Interviewer: A tryptophan on a helix, with cysteines close by, stands out at this site. The target is an HMA domain-containing protein from Candidatus Pacearchaeota, possibly just one domain of it, and the binder is a nanobody.

Target: MEKEINFAIKKGVYCSWCADLMKKTLNQHFALKEIDVDVVKEKVHLITYKRISPKSIILFLKKRGYGLVEEKCISSK

Starting binder: QVQLVESGGGLVQAGGSLRLSCAASGSTSSILYEGWYRQAPGKERELVAAINIEVGYKYYADSVKGRFTISRDNAKNTVYLQMNSLKPEDTAVYYCAAPQYGARRDYWGQGTQVTVSS

Predicted structure:
């Protein structure tokens, strides 16, 4: 089942080169359907093929010099 | 404001080794990542290896893992790519690159040709 995960970038991505490196690093270690990195808005959007803990992604990236924080979707009311 | 100069390319037989160097000068204190890309004729540019200077994390493309090693000499502001067990498919122009923190742009070297003959 596909899962959508959103993050705010806190550290390590400030240009397209940095974003390219992060995408390649993630693709090497996780089964991801989509990776979108918006350097200007400082956001990362992932679509996974299966459930992956956002915290495990955050920890994995922190060890590699990237700082992300999970953003929960705001539910409609 | 950052200049990157590659050296160490050349012609080598399959199975041989080369060491590429990328010397950085200028406002280098803002460089947090350095990496090597390569581009063969008719192919898209490919990230080969990169290093996060702050934490020492090293990335390698699957096609070069176990054969290539990236390293950095902080005192010389120089990044190295040791290329062992070279194959003809490694033939390409190799570029070093570094993003500039705060400016949201990349610096690139002029490129150095690596040719691996069978």
């Amino acid at each position: 089942m596909e899962k959508e995960i959103n993050f705010a970038i806190k550290k390590g991505v400030y240009c397209s080169w940095c974003a390219d490196l992060m995408k390649k690093t993630l693709n090497q270690h996780f089964a991801l359907k989509e990776i979108d990195v918006d350097v200007v808005k400082e956001k990362v959007h992932l679509i996974t093929y299966k459930r992956i803990s956002p915290k495990s992604i955050i920890l994995f990236l922190k060890k590699r010099g990237y700082g992300l924080v999970e953003e929960k979707c705001i539910s409609s009311k | 404001q950052v200049q990157l100069v590659e050296s160490g390319g050349g012609l080598v037989q399959a199975g041989g080794s080369l060491r590429l160097s990328c010397a950085a000068s200028g406002s280098t204190s803002s460089i947090l990542y350095e990496g090597w890309y390569r581009q063969a004729p008719g192919k898209e540019r490919e990230l080969v290896a990169a290093i996060n200077i702050e934490v020492g994390y090293k990335y390698y493309a699957d096609s070069v893992k176990g054969r290539f090693t990236i390293s950095r000499d902080n005192a010389k502001n120089t990044v190295y790519l040791q290329m062992n067990s070279l194959k003809p498919e490694d033939t390409a122009v190799y570029y070093c690159a570094a993003p500039q923190y705060g400016a949201r742009r990349d610096y690139w070297g002029q490129g150095t040709q690596v040719t691996v003959s069978s």

How do they meet?

Designer: Every structure and binding outcome here comes from a model, not a measurement. Numbering is sequential along each chain, without an antibody scheme. The target's Trp17 lies against the binder's CDR1, CDR2, CDR3 and framework. Target Tyr14 sits on a neighbouring loop, Leu21, Lys24, Thr25 and Gln28 follow along the helix, and Arg64 faces CDR2. Each step substitutes binder residues in the template, the best design so far.

Interviewer: Do p.Pro99Ala and p.Asp106Ser, both in CDR3, leave the target bound more firmly?

Designer: Yes, far more firmly in the prediction, and this becomes the template. Ala99 keeps proline's contact with target Trp17 but gives up Tyr14, Cys15 and Cys18. Ser106 rests on Trp17 as aspartate does. Lost contacts hardly explain a gain; perhaps removing a rigid ring or a charge lets the loop settle.

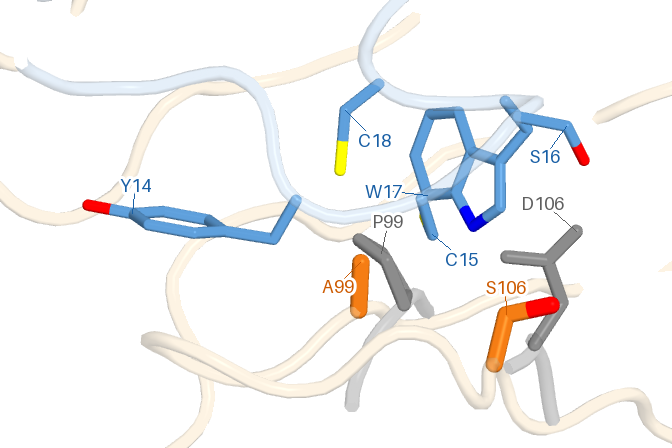
Close-up of p.Pro99Ala and p.Asp106Ser near Tyr14, Trp17 and Cys18, with old side chains gray, new ones orange and target residues blue. These views use one predicted model apiece and draw its polar contacts as dashes; the discussion ignores those that don't recur across predictions.

Interviewer: Which binds more tightly, the template or a variant with p.Glu54Arg and p.Tyr59Trp in CDR2 and p.Arg104Gln in CDR3?

Designer: The template, by a wide predicted margin. Trp59 adds a hydrogen bond to target Gln28, but the charge reversal at 54 removes a salt bridge with Lys11, and Gln104 leaves Val39. The binder's framework Tyr37 also switches its hydrogen bond from Asp20 to Trp17, suggesting a shifted fit.

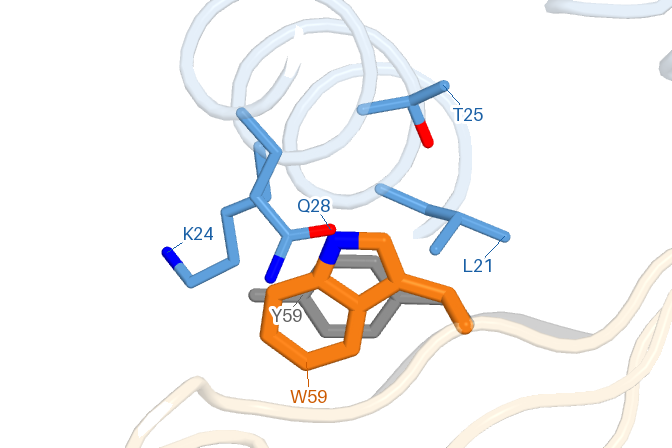
Close-up of p.Tyr59Trp with target Leu21, Lys24, Thr25 and Gln28.

Interviewer: Do p.Tyr57Phe in CDR2 and p.Gln100Glu in CDR3 make the binder less effective?

Designer: No, it is predicted to be about equally effective, so the template stays. Phe57 lacks the hydroxyl that bonds to target Thr25, yet still lies against Thr25 and Arg64. The ring seems to matter more than the bond. Either residue at 100 only grazes Tyr14.

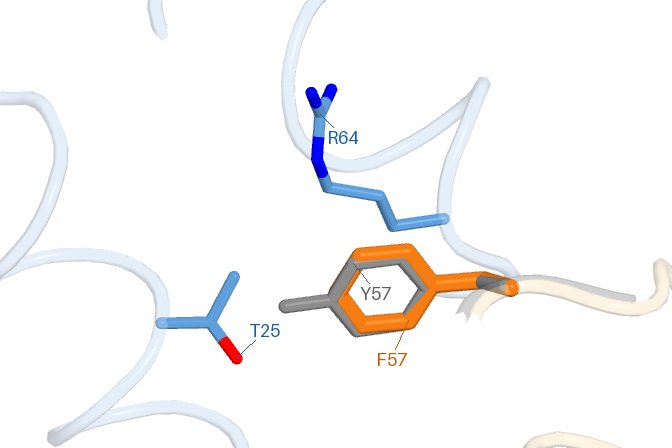
Close-up of p.Tyr57Phe with target Thr25 and Arg64.

Interviewer: What is the expected effect of p.Tyr33Phe in CDR1, with p.Tyr57Phe and p.Gly102Phe?

Designer: Binding is expected to diminish. Phe33 stays against target Trp17, Leu21 and Tyr66, but loses Cys18 and the hydrogen bond to Gly12's backbone. Phe102, in CDR3, finds no lasting partner. Since Phe57 seems tolerated, suspicion falls on these two, although binder Arg104 gains a salt bridge with Glu42.

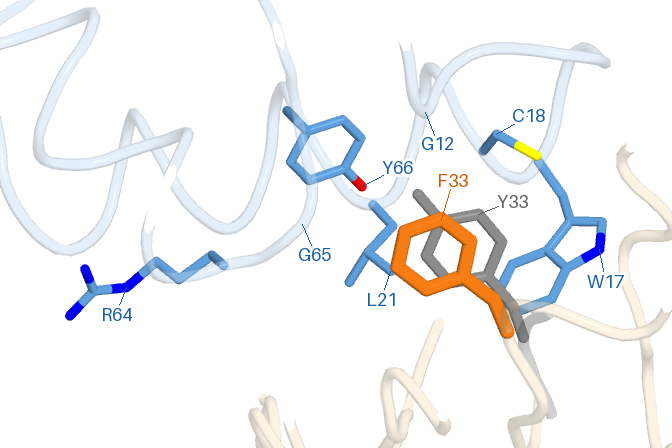
Close-up of p.Tyr33Phe with target Gly12, Trp17, Cys18, Leu21 and Tyr66.

Interviewer: If p.Asn52Ala in CDR2, p.Gly102Trp and p.Ser106Glu were the only differences, would binding remain the same?

Designer: No, it is predicted to decrease. Glu106 gains hydrogen bonds to target Ser16 and Trp17's backbone, while position 52 remains marginal and Trp102 has no stable contact. Burying a carboxylate or leaving a large ring unpartnered might cost more than those bonds return.

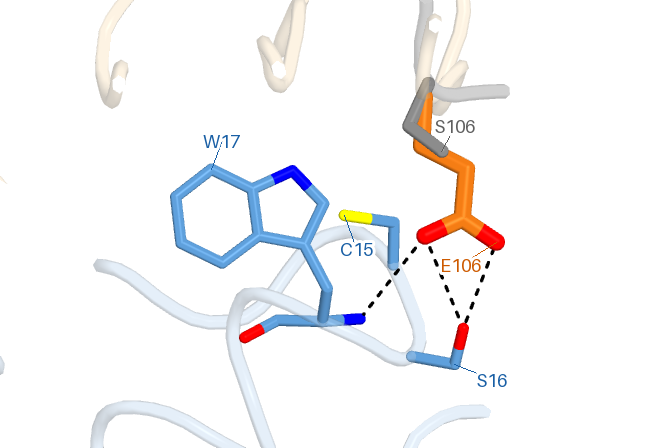
Close-up of p.Ser106Glu with target Cys15, Ser16 and Trp17.

Interviewer: Do p.Leu32Glu and p.Glu34Tyr in CDR1 impair binding?

Designer: No, predicted binding is essentially intact, and the template is unchanged. Glu32 keeps leucine's contact with target Tyr14 and adds a hydrogen bond, for no evident net gain. Position 34 merely brushes Trp17 before and after.

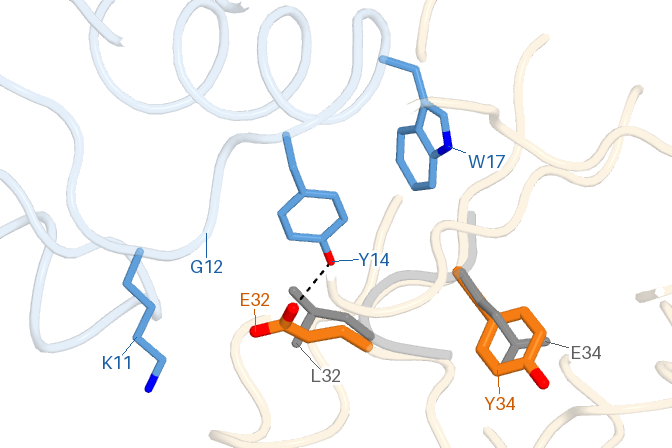
Close-up of p.Leu32Glu and p.Glu34Tyr with target Tyr14 and Trp17.

Interviewer: I'm curious whether p.Arg104Met with p.Ser106Met holds the target more firmly.

Designer: No, much less firmly in the model. Met106 still meets target Trp17, but Met104 only skims Val39, where arginine sits snugly. Binder Tyr37 again trades Asp20 for Trp17, Leu47 loses Leu21, and Ala97 loses Trp17. The disturbance seems to spread beyond the substitutions.

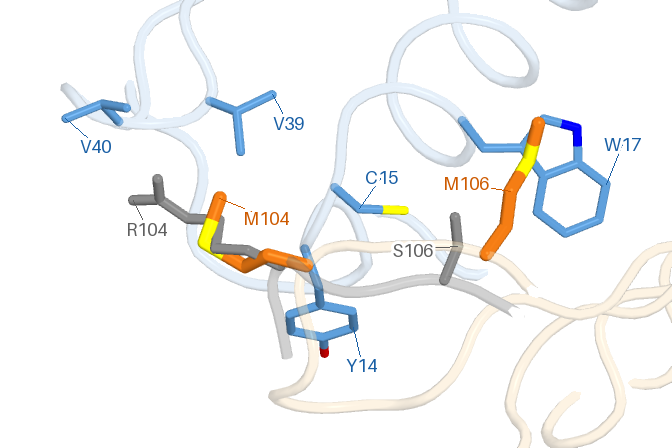
Close-up of p.Arg104Met and p.Ser106Met with target Tyr14, Trp17 and Val39.

Interviewer: Compare the template with a variant carrying p.Tyr33Phe, p.Tyr57Phe and p.Arg104Asp. Which binds more tightly?

Designer: The template, and the predicted gap is large. The phenylalanines forfeit hydrogen bonds to target Gly12 and Thr25, and Asp104 leaves Val39. Both phenylalanines also appear in an earlier, milder loss, so I suspect the short, negative aspartate, a poor match for a surface bearing Glu42.

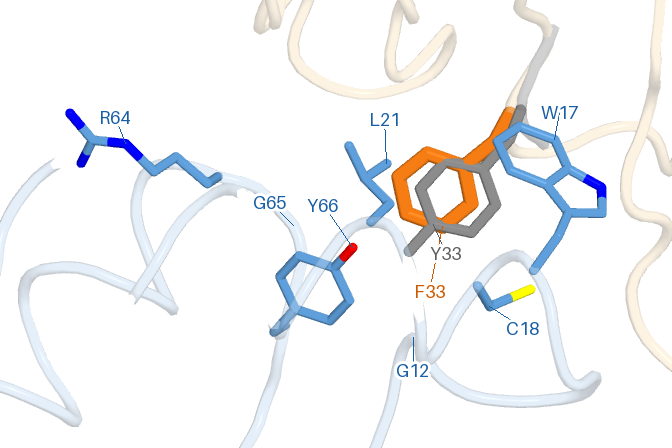
Close-up of p.Tyr33Phe with target Gly12, Trp17, Cys18, Leu21 and Tyr66.

Interviewer: Do p.Leu32Glu and p.Tyr33Leu render the binder less effective?

Designer: No, it is predicted to be more effective, and both enter the template. Glu32 hydrogen-bonds to target Tyr14. Leu33 gives up Gly12 and Tyr66 but keeps Trp17, Cys18 and Leu21, while binder Ala99 and Arg104 come to rest on Tyr14. A compact aliphatic group may fit this hydrophobic patch better than a ring, making the Gly12 bond dispensable. Leucine never appears without Glu32, though.

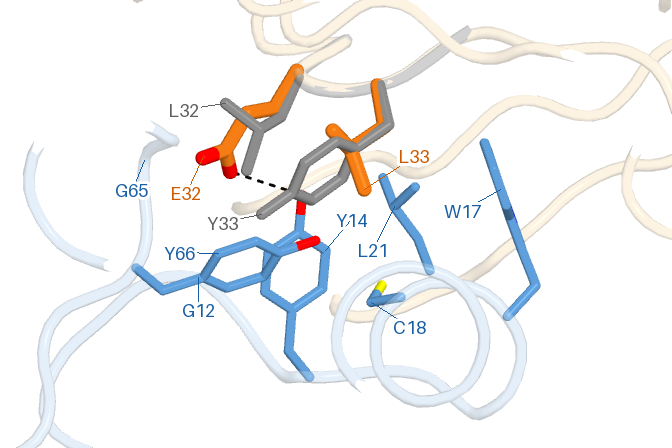
Close-up of p.Tyr33Leu and p.Leu32Glu with target Tyr14, Trp17, Cys18 and Leu21.

Interviewer: In short, what should p.Tyr57Leu, p.Ala99Thr and p.Arg105Tyr do to binding?

Designer: They are expected to diminish it sharply. Leu57 keeps target Arg64 but loses Thr25. Thr99 bonds to Trp17 and reaches Cys18, yet leaves Tyr14, as does binder Glu32. Tyr105 in CDR3 holds nothing steadily, and Glu54 loses its salt bridge with Lys11. The new bonding apparently cannot cover those losses.

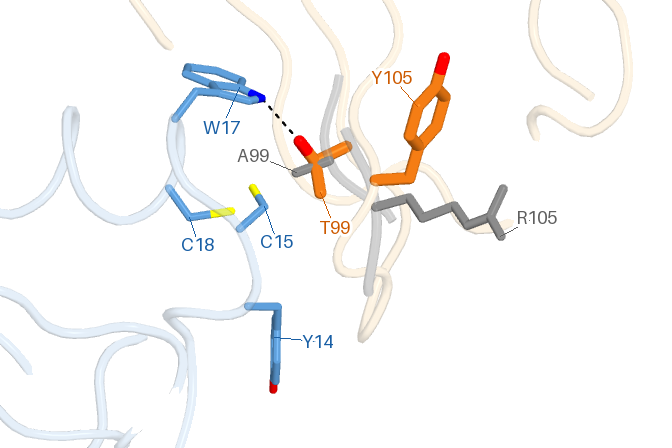
Close-up of p.Ala99Thr and p.Arg105Tyr with target Tyr14, Cys15, Trp17 and Cys18.

Interviewer: With only p.Glu34Tyr, p.Ala99Leu and p.Arg104Ile changed, would binding stay the same?

Designer: No, it would fall steeply, according to the model. Tyr34 remains peripheral. Leu99 exchanges target Tyr14 for Cys15, and Ile104 cannot form the salt bridge that this template's arginine makes with Glu42. Binder Glu32 also loses Tyr14, so extra bulk at 99 may be displacing that loop.

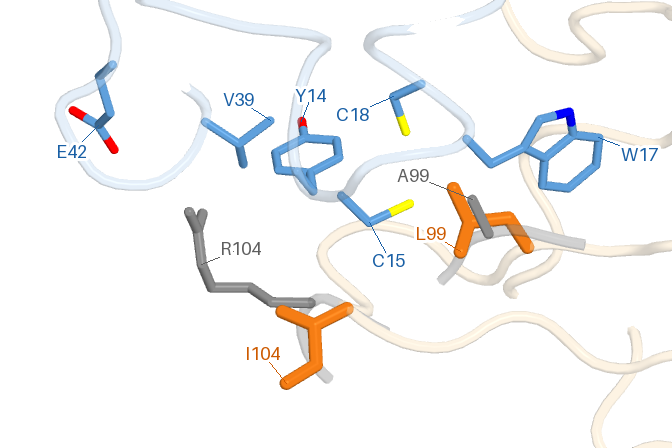
Close-up of p.Ala99Leu and p.Arg104Ile with target Tyr14, Cys15, Trp17 and Glu42.

Interviewer: Do p.Glu34Tyr, p.Gln100Glu and p.Gly102Arg impair binding?

Designer: No, they improve predicted binding, and all three join the template. The contacts don't explain it. Positions 34 and 100 still just graze target Trp17 and Tyr14, Arg102 is as unattached as glycine, and binder Ala50 loses Trp17. Loop shape or overall charge might be responsible.

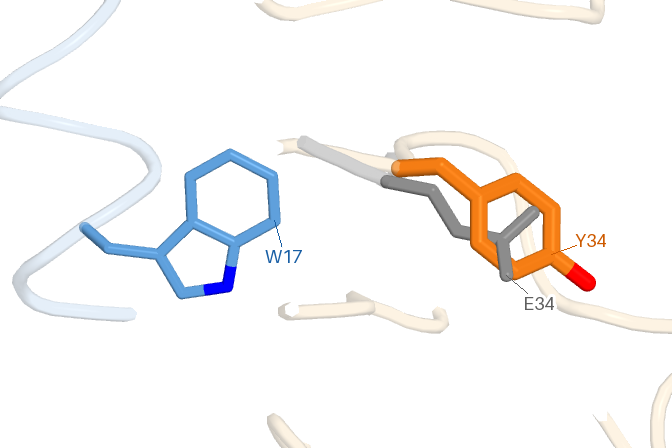
Close-up of p.Glu34Tyr with target Trp17.

Interviewer: Do p.Tyr57Glu and p.Glu100Leu leave the target more firmly bound?

Designer: No, the modelled hold is far weaker. Glu57 touches target Arg64 without forming a salt bridge, and loses Thr25 entirely. Leu100 drifts from Tyr14, and the backbone hydrogen bond from binder Ala98 to Trp17 disappears. An opposite charge seems a poor replacement for a ring spanning Thr25 and Arg64.

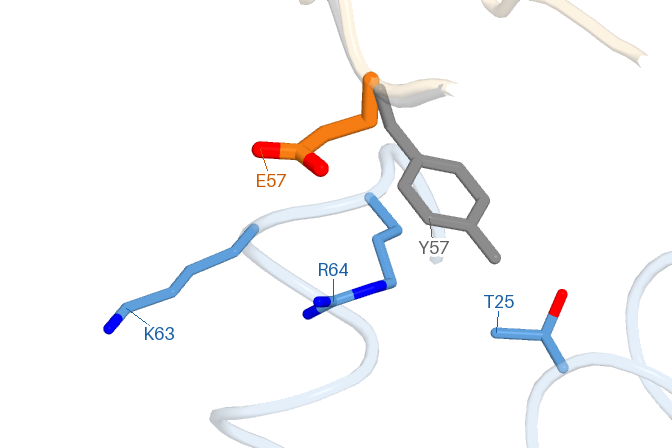
Close-up of p.Tyr57Glu with target Thr25, Lys63 and Arg64.

Interviewer: Which binds more tightly, the template or a variant with p.Gly35Ser in CDR1, p.Tyr57Phe and p.Tyr59Phe?

Designer: The prediction favors the template. Phe59 preserves the contacts with target Leu21, Lys24, Thr25 and Gln28, and Phe57 drops only its hydrogen bond. Ser35 now presses on Trp17, which glycine scarcely reaches, and binder Ala98 loses its bond there. Even a small addition may crowd the tryptophan.

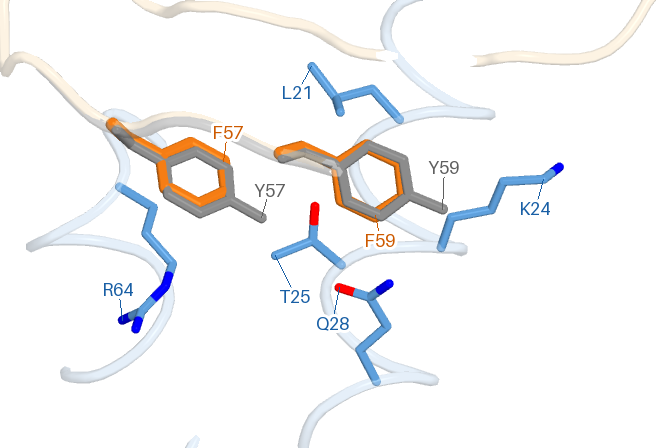
Close-up of p.Tyr59Phe and p.Tyr57Phe with target Leu21, Lys24, Thr25, Gln28 and Arg64.

Interviewer: Do p.Glu32Asn, p.Ala99Tyr and p.Tyr101Leu make the binder less effective?

Designer: Yes, much less effective in the prediction. Asn32 lets go of target Tyr14. Tyr99 leaves it too, lying against Cys15, Trp17 and Cys18, while Leu101 keeps Tyr14 and adds Lys11. As with threonine and leucine, outgrowing alanine at 99 accompanies a poorer hold on Tyr14.

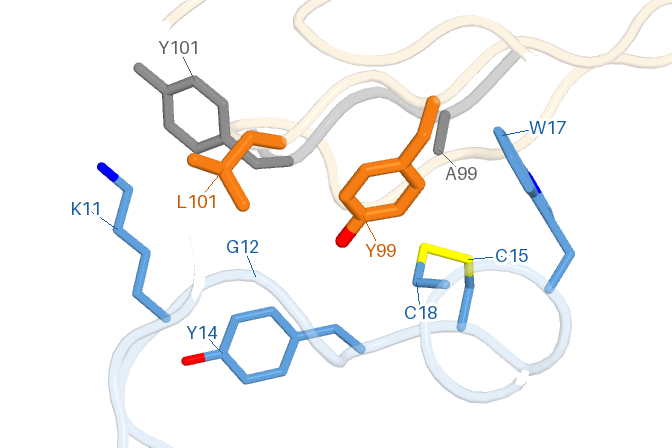
Close-up of p.Ala99Tyr and p.Tyr101Leu with target Lys11, Tyr14, Cys15, Trp17 and Cys18.

Interviewer: What effect do you expect from p.Asn52Lys, p.Tyr57Phe and p.Arg104Tyr?

Designer: I expect diminished binding. Lys52 makes fuller contact than asparagine, along target Arg64, Gly65 and Tyr66, but brings like charges together. Phe57 again loses its bond to Thr25. Tyr104 keeps Tyr14 but lacks the Glu42 salt bridge. Either change in charge could contribute.

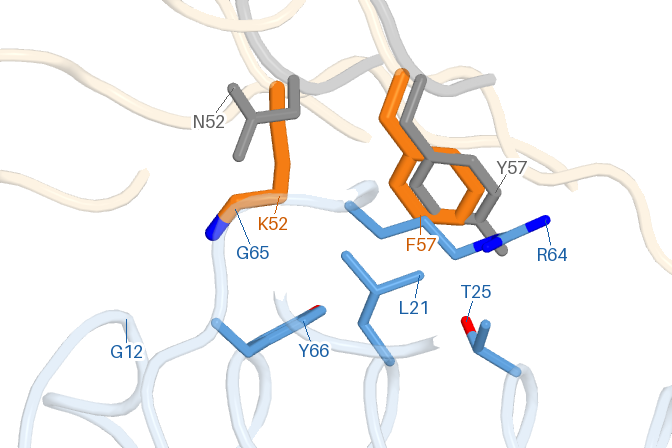
Close-up of p.Asn52Lys and p.Tyr57Phe with target Thr25, Arg64, Gly65 and Tyr66.

Interviewer: If the only differences were p.Gly35Ser and, in CDR2, p.Ala50Val and p.Val55Gln, would binding hold steady?

Designer: No, it is predicted to drop greatly, and the complex is too uncertain to read new contacts from. In the template, Gly35 is near target Trp17, Ala50 meets Leu21, and Val55 covers Arg64 and Gly65. Each replacement is larger, so crowding is plausible, but only a guess.

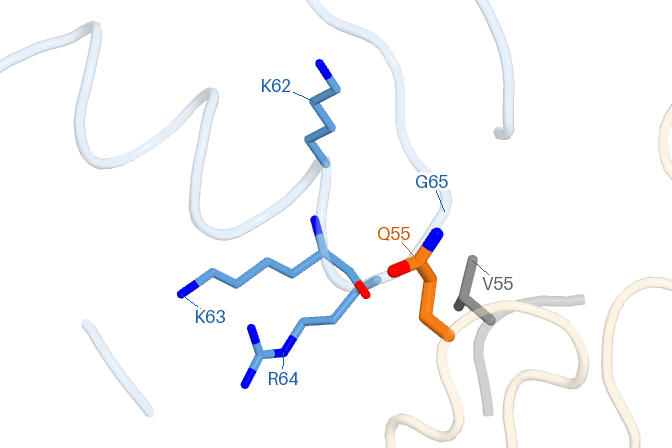
Close-up of p.Val55Gln with target Lys63, Arg64 and Gly65.

Interviewer: Do p.Tyr57Trp, p.Ala98Tyr and p.Glu100Val impair binding?

Designer: Yes, predicted binding is impaired. Trp57 keeps target Thr25 and Arg64 and reaches Leu21, but loses the hydrogen bond. Tyr98 gives up the backbone bond to Trp17, and Val100 stays marginal. That bond needs no particular side chain, so the bulkier residue may be repositioning CDR3.

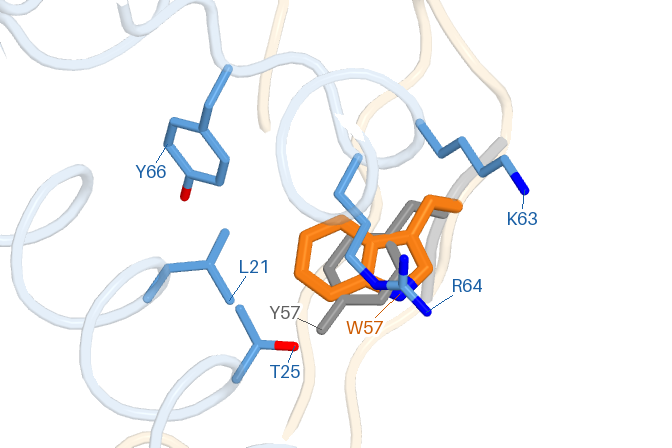
Close-up of p.Tyr57Trp with target Leu21, Thr25 and Arg64.

Interviewer: Which design comes out best overall?

Designer: The template carrying p.Leu32Glu, p.Tyr33Leu, p.Glu34Tyr, p.Pro99Ala, p.Gln100Glu, p.Gly102Arg and p.Asp106Ser. It is predicted to bind far better than the starting nanobody, with a confidently modelled interface.

Final binder: QVQLVESGGGLVQAGGSLRLSCAASGSTSSIELYGWYRQAPGKERELVAAINIEVGYKYYADSVKGRFTISRDNAKNTVYLQMNSLKPEDTAVYYCAAAEYRARRSYWGQGTQVTVSS

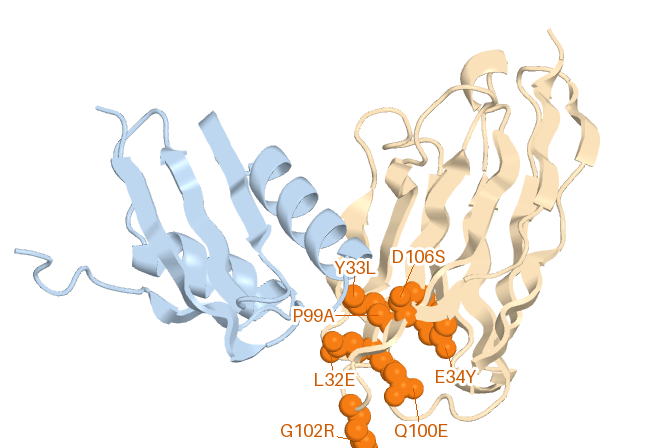
The whole final complex, with the target pale blue, the binder pale orange and side chains that differ from the start as orange spheres.

Interviewer: What does this target want from a binder?

Designer: The predictions favor a close hydrophobic fit around target Trp17, from binder Leu33, framework Tyr37 and Trp108, and small residues at 97 to 99. Target Tyr14 is held by Glu32, Ala99, Tyr101 and Arg104, whose long, positive side chain also pairs with Glu42. Along the helix, binder Tyr37 bonds to Asp20, Leu47 and Ala50 cover Leu21, and Tyr59 stretches from Leu21 to Gln28, which Tyr60's backbone and Asp62 also engage. Position 57 appears to suit tyrosine or phenylalanine across Thr25 and Arg64, with Val55 alongside.

The predictions argue against replacing Arg104, enlarging positions 35, 98 or 99, removing the ring at 57, or putting a large aromatic at 102. Because substitutions come in groups, these remain inferences. Extra contacts alone are a poor guide: the favored designs keep Trp17, Tyr14 and the helix engaged together.